# A nanobody against a PepSY domain-containing protein

The target was a PepSY domain-containing protein from Hyphomicrobiaceae.

Target sequence: MVLAPDDIVAIEGLLGQAKGEPGAVDAVRAQFPDLSMTRCDQSDVDAEDPFREYPDFNLYLVDGTDHCWRLTADPSAATGIVIAKKWGQS

Starting nanobody, numbered sequentially: QVQLQESGGGLVQAGGSLRLSCAASGSDSYISTMGWYRQAPGKQRELVAHSGRRRAPVYADSVKGRFTISRDNAKNTVYLQMNSLKPEDTAVYYCNARALTREPRAEDYWGQGTQVTVSS

Predicted structure:
Amino acid sequence: MVLAPDDIVAIEGLLGQAKGEPGAVDAVRAQFPDLSMTRCDQSDVDAEDPFREYPDFNLYLVDGTDHCWRLTADPSAATGIVIAKKWGQS
Amino acid sequence: QVQLQESGGGLVQAGGSLRLSCAASGSDSYISTMGWYRQAPGKQRELVAHSGRRRAPVYADSVKGRFTISRDNAKNTVYLQMNSLKPEDTAVYYCNARALTREPRAEDYWGQGTQVTVSS
């Protein structure tokens, strides 16, 4: 299911208040327990532009509407998220 | 979720060439890196080569200059061109892919392996 615009705004707010990548994952998982969320290293997705950058991780959106996952910056197509930890950050 | 199918192995004389192919299939996945590992009898599995979507390929020292990895991202397929083959290249070659799926973290996936045998 495509994420509602209000949900994406809420996710950005949770991520913006988090202390580091583990805190961001915990905050989103607590509020959105059914959300498709995958963690990876930034190097796993370095060919793609992030939707939003944070100090020690980046947020990517997933367009899974046709079952061929694409990383996207378009929130109107988002069905899930990826949180990518940056090199040299804790 | 991600399935890998190798092809192109076989028997070849020393100095010969082979080209391995590996196609990734599966829904709800984003394939980040693909590569090749090999395992000879009595030895541990070792990296041969791997390639990301944008970064330069990485090769084991023992194959540099002889093997070339290439990748077709539209087909989620990786190739290994093996030239100037030596008997010590004899091994089972395994395809590897690192992928994002519905799992909580990115994971590595492995093929069943394809035998490469180099006779002197």

Every structure and binding outcome here was computed, not measured.

## CDR3 and the target's charged residues

Binding was evaluated for p.Arg98Lys + p.Pro104Ala, which greatly hurt it in the prediction. In the parent (the best design so far), Arg98 formed a salt bridge with target Asp44, and Pro104 hydrogen-bonded to target Arg39, backbone to backbone. The variant could not be placed reliably, and either substitution might have been responsible.

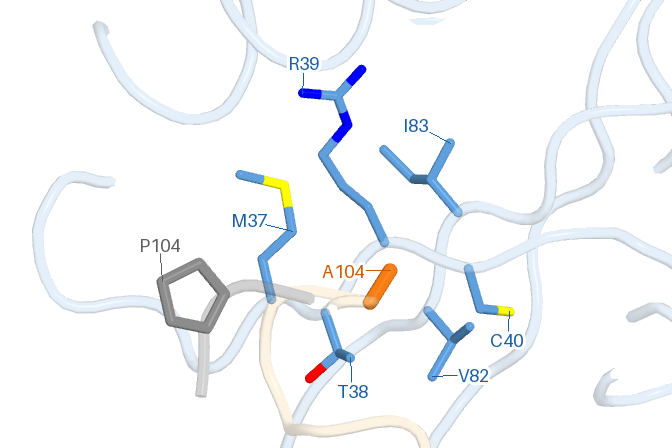
p.Pro104Ala overlaid on the parent's pose near target Thr38, Arg39 and Cys40, with the old side chain gray, the new orange and the target blue. Throughout, dashed lines are the polar contacts of just the one model drawn; the discussion ignores those that don't recur across predictions.

Predicted affinity for p.Arg98Gln was severely compromised. No convincing complex emerged. Glutamine is shorter and neutral, so it could not preserve the salt bridge to target Asp44, which was probably an anchor.

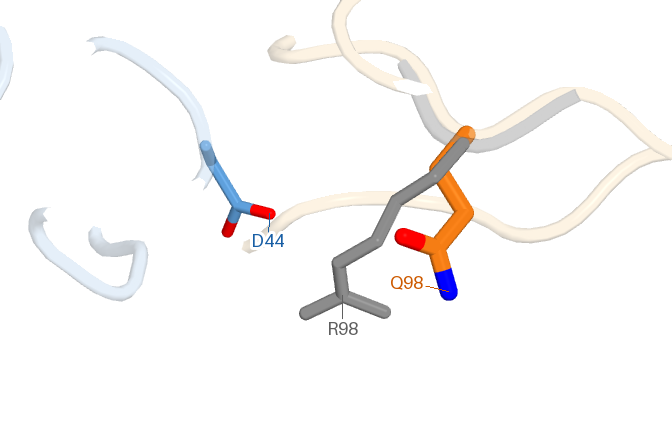
p.Arg98Gln overlaid on the parent's pose beside target Asp44.

For p.Arg105Glu, the computed verdict was favorable. Arg105 had lain against target Arg39, positive beside positive. Glutamate kept the contact and formed a salt bridge, plausibly turning repulsion into attraction, while binder Arg102 gained a hydrogen bond to the backbone of target Gly64. This variant became the parent.

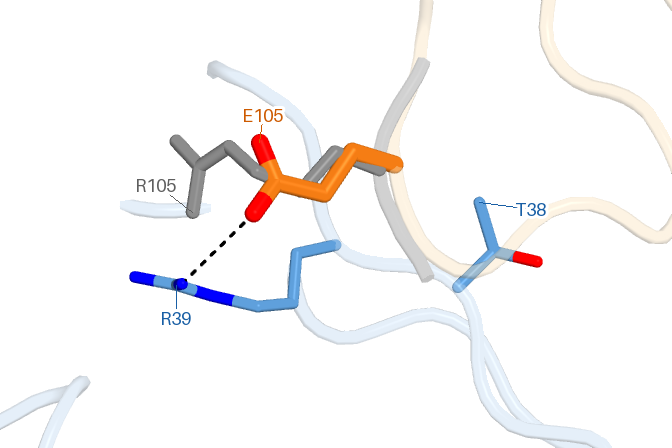
p.Arg105Glu beside target Thr38 and Arg39.

The p.Leu100Lys + p.Glu103Leu variant was expected to bind far less avidly than the parent. Leu100 had nestled among target Cys40, Asp44, Val45, Trp69 and Val82, and the Glu103 backbone had bonded to target Thr38. No dependable pose remained. A charge in that largely nonpolar patch was the likelier culprit, though it was not tested alone.

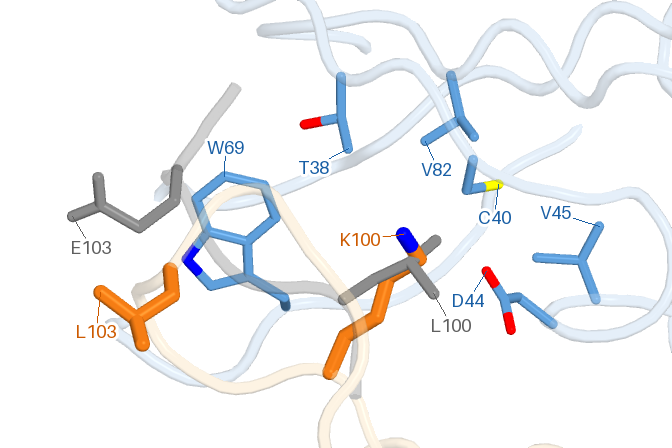
p.Leu100Lys + p.Glu103Leu with target Thr38, Cys40, Val45 and Trp69.

## CDR1 and the neighboring loops

After p.Tyr30His, predicted affinity was much lower. Tyr30 had rested against target Val45, Glu48, Trp69 and Leu71, hydrogen-bonding to Glu48. Histidine lost that bond and the Val45 contact, probably because it was too short. A new hydrogen bond from binder Ser32 to target Asp44 did not compensate.

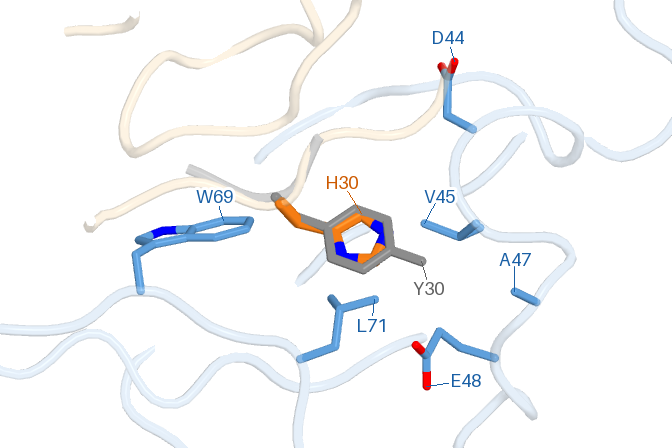
p.Tyr30His among target Val45, Glu48, Trp69 and Leu71.

Evaluation of p.Tyr30Val + p.Arg98Lys showed a large loss of predicted binding. The binder's placement became uncertain. Valine lacked the ring and hydroxyl that had engaged target Glu48 and its neighbors, and lysine lacked the forked guanidinium that had met target Asp44. Either loss might have sufficed.

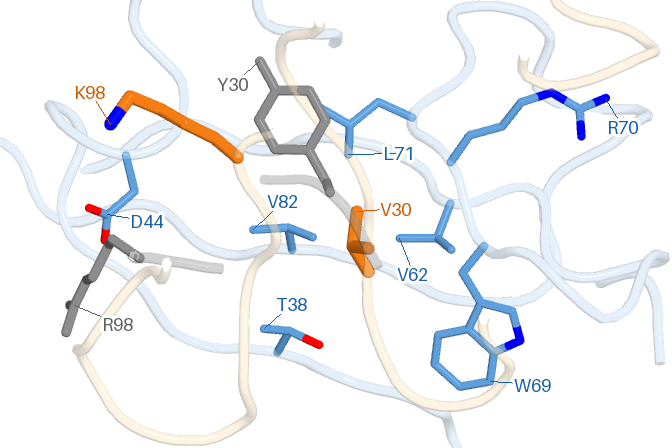
p.Tyr30Val + p.Arg98Lys with target Asp44, Trp69 and Leu71.

Modelled affinity for p.Ser32Asn + p.Glu105Arg was badly compromised. Ser32 had sat against target Asp44, and the reversion removed the salt bridge to target Arg39. No reliable complex formed. Because the starting design had docked with Arg105, the larger asparagine probably contributed.

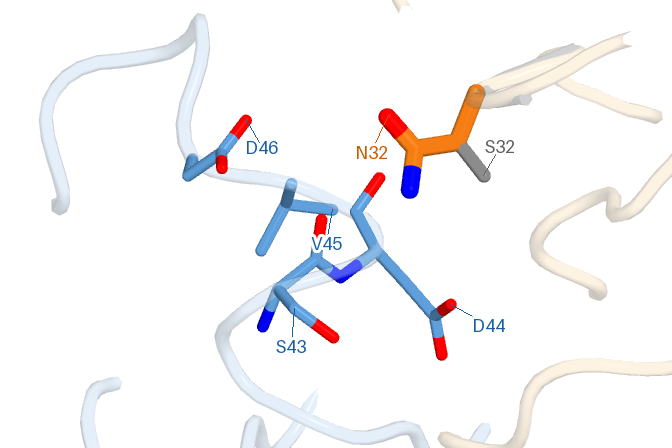
p.Ser32Asn overlaid on the parent's pose near target Ser43, Asp44 and Asp46.

Looking at p.Arg102Pro + p.Pro104Phe, the predicted verdict was strongly unfavorable. Arg102 had touched target Trp69 and bonded to the backbone of target Gly64, while Pro104 had paired with target Arg39. The variant found no trustworthy pose. Proline at 102 may have distorted the loop, but the phenylalanine's share was unknown.

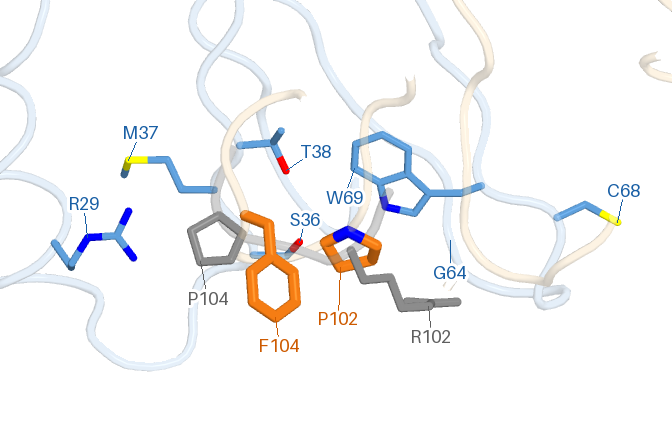
p.Arg102Pro + p.Pro104Phe with target Met37, Thr38, Gly64 and Trp69.

The p.Arg54Tyr + p.Arg98Lys variant was predicted to bind much more weakly than the parent. Arg54, in CDR2, had leaned on target Ala47, and Arg98 had held target Asp44. As with both earlier Lys98 variants, docking was inconclusive, suggesting that charge alone was insufficient at 98, although lysine never appeared by itself.

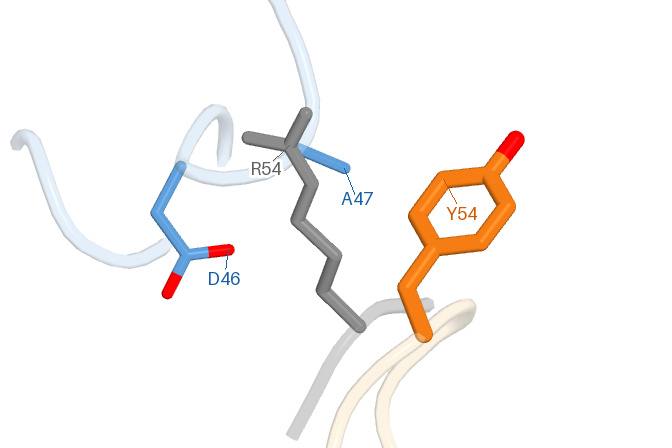
p.Arg54Tyr overlaid on the parent's pose beside target Asp46 and Ala47.

## Around target Trp69 and Thr38

After p.Asp28Val + p.Thr101Ile, computed affinity was far lower. Asp28 had touched target Trp69, and the Thr101 backbone had bonded to target Thr38. The variant had no credible placement, and those contacts did not explain why.

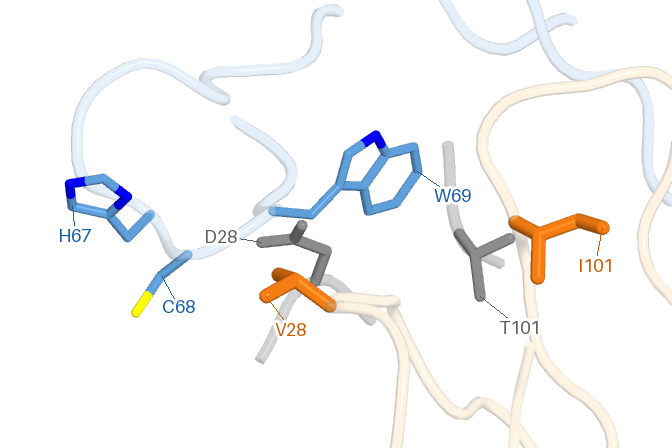
p.Asp28Val + p.Thr101Ile near target His67, Cys68 and Trp69.

Binding was evaluated for p.Asp28Ala + p.Glu103His, which helped in the prediction. Ala28 kept the contact with target Trp69 and added target Cys68, while His103 preserved the backbone bond to target Thr38. Shedding two negative charges may have suited this acidic target, as may a small nonpolar group beside the tryptophan. Neither substitution was isolated, and both were carried forward.

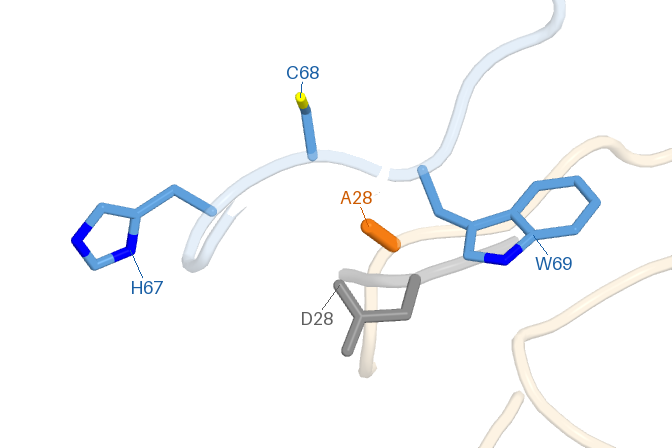
p.Asp28Ala beside target His67, Cys68 and Trp69.

Predicted affinity for p.Tyr30Phe was heavily compromised. The ring still met target Glu48, Trp69 and Leu71 but, like histidine, lost target Val45 and the hydrogen bond to Glu48. Binder Arg53 also left target Ala47, although Ser32 gained a bond to target Asp44. Since only a hydroxyl was removed, that group probably helped seat the ring.

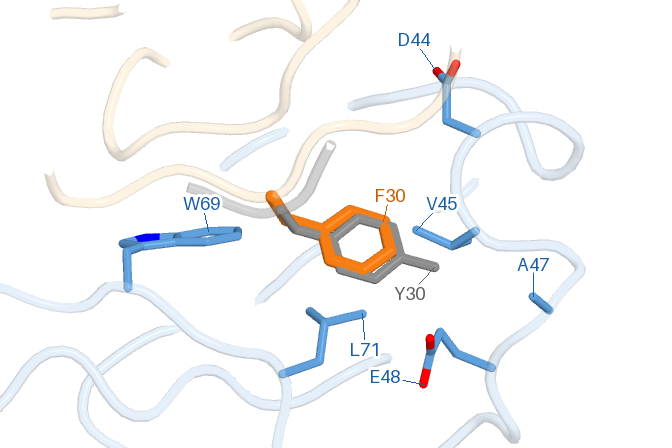
p.Tyr30Phe among target Val45, Glu48, Trp69 and Leu71.

For p.His103Gly + p.Ala106Gly, the modelled verdict was very unfavorable. Both positions kept their backbone bonds, to target Thr38 and Arg39 respectively. However, position 106 lost its contact with target Cys40, and binder Glu105 no longer lay snugly against Arg39. Two glycines may also have made the loop costlier to order.

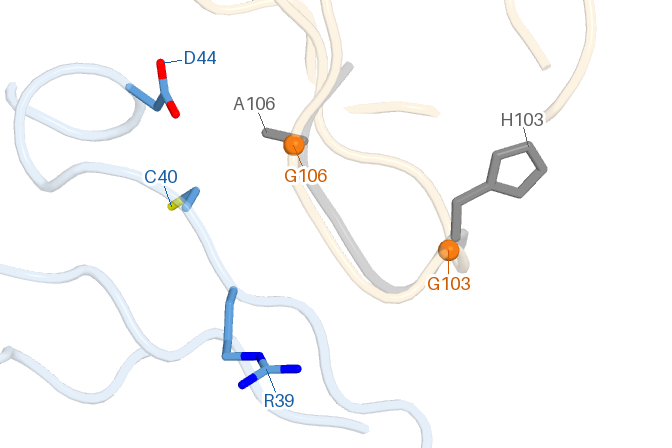
p.His103Gly + p.Ala106Gly near target Arg39, Cys40 and Asp44.

## The acidic patch and the Met37–Arg39 strand

The p.Ser32Gln variant was expected to bind far less avidly than the parent. Serine had hydrogen-bonded to the backbone of target Asp44. Glutamine still touched Asp44 but bonded to target Asp46 instead. Although binder Leu100 gained target Val45 and Arg102 bonded to the backbone of target Thr65, the site seemed to prefer a short side chain, consistent with the asparagine variant.

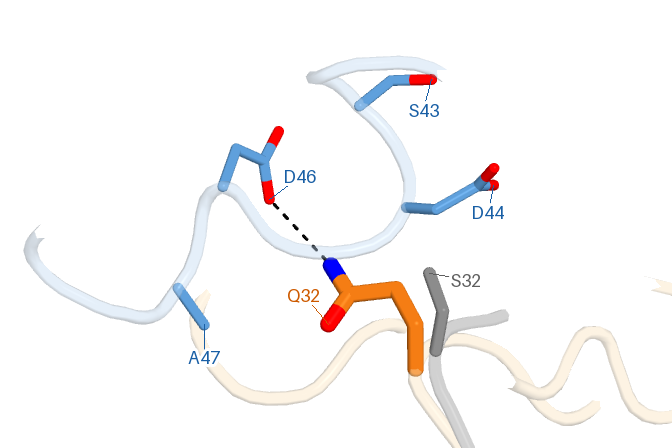
p.Ser32Gln with target Ser43, Asp44, Asp46 and Ala47.

After p.Tyr30Lys + p.Glu105Arg, predicted affinity was much lower. No well-defined complex was obtained. Lysine could in principle pair with target Glu48, but offered no ring for target Trp69 and Leu71, and the reversion again set a positive charge against target Arg39.

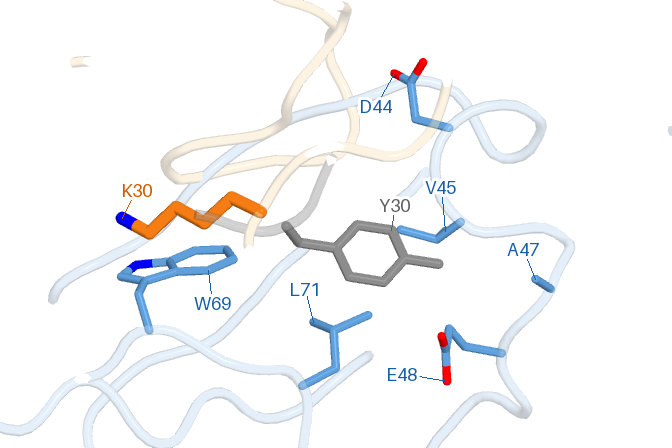
p.Tyr30Lys overlaid on the parent's pose near target Glu48, Trp69 and Leu71.

Binding was evaluated for p.Thr101Gly + p.Pro104Trp, which improved it in the prediction. Gly101 retained the backbone bond to target Thr38. Trp104 kept proline's backbone bond to target Arg39 and spread across target Val25, Met37, Thr38 and Arg39. Binder Arg98 added a salt bridge to target Asp41, and Ser32 a hydrogen bond to target Asp44. In exchange, Leu100 lost target Val82, Glu105 its close fit against Arg39, and Ala106 its backbone bond to Arg39. The indole's broad coverage plausibly drove the gain, but glycine may have contributed, and the earlier variant containing Phe104 had fared poorly. Both substitutions were kept.

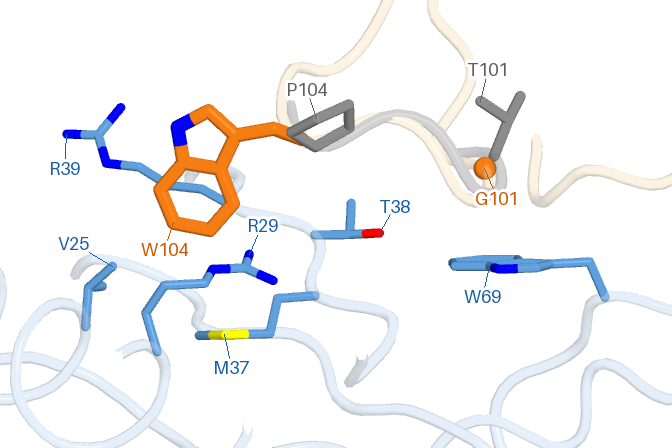
p.Thr101Gly + p.Pro104Trp with target Val25, Met37, Thr38 and Arg39.

## The whole interface

The best design combined p.Asp28Ala + p.Thr101Gly + p.Glu103His + p.Pro104Trp + p.Arg105Glu. It had a confidently modelled interface and was predicted to bind far better than the starting nanobody.

Final sequence: QVQLQESGGGLVQAGGSLRLSCAASGSASYISTMGWYRQAPGKQRELVAHSGRRRAPVYADSVKGRFTISRDNAKNTVYLQMNSLKPEDTAVYYCNARALGRHWEAEDYWGQGTQVTVSS

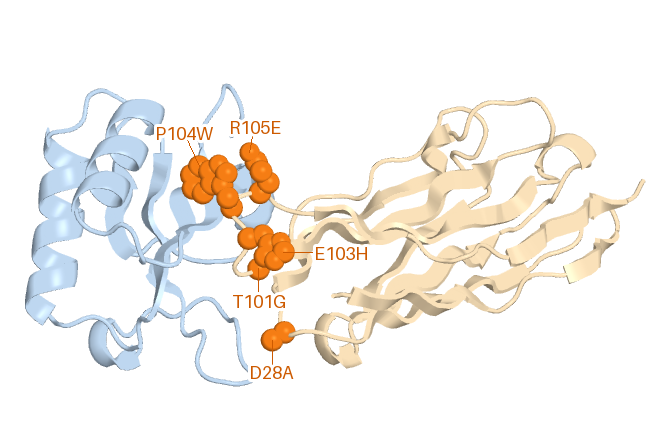
The final complex, with the target pale blue, the binder pale orange and side chains that differ from the start as orange spheres.

The predictions favored arginines facing the target's acidic patch: binder Arg98 against Asp41 and Asp44, and Arg55, never varied, against Asp46. They favored tyrosine at binder position 30, with its ring against target Trp69 and Leu71 and its hydroxyl available to target Glu48, and a small serine at 32. Binder Leu100 supplied nonpolar contact with target Cys40 and Trp69.

Along the target's Met37–Arg39 strand, the preferred arrangement was backbone bonding from binder positions 101, 103 and 104, with tryptophan at 104 reaching target Val25. Alanine at 28 and histidine at 103 were favored as a pair. Glutamate was preferred to arginine at 105, although it was not among the final design's contacts.

The predictions argued against replacing binder Tyr30 or Arg98, enlarging Ser32, or facing target Arg39 with a positive charge. With less certainty, since these came in pairs, they also disfavored lysine at 100, proline at 102, and glycines at both 103 and 106.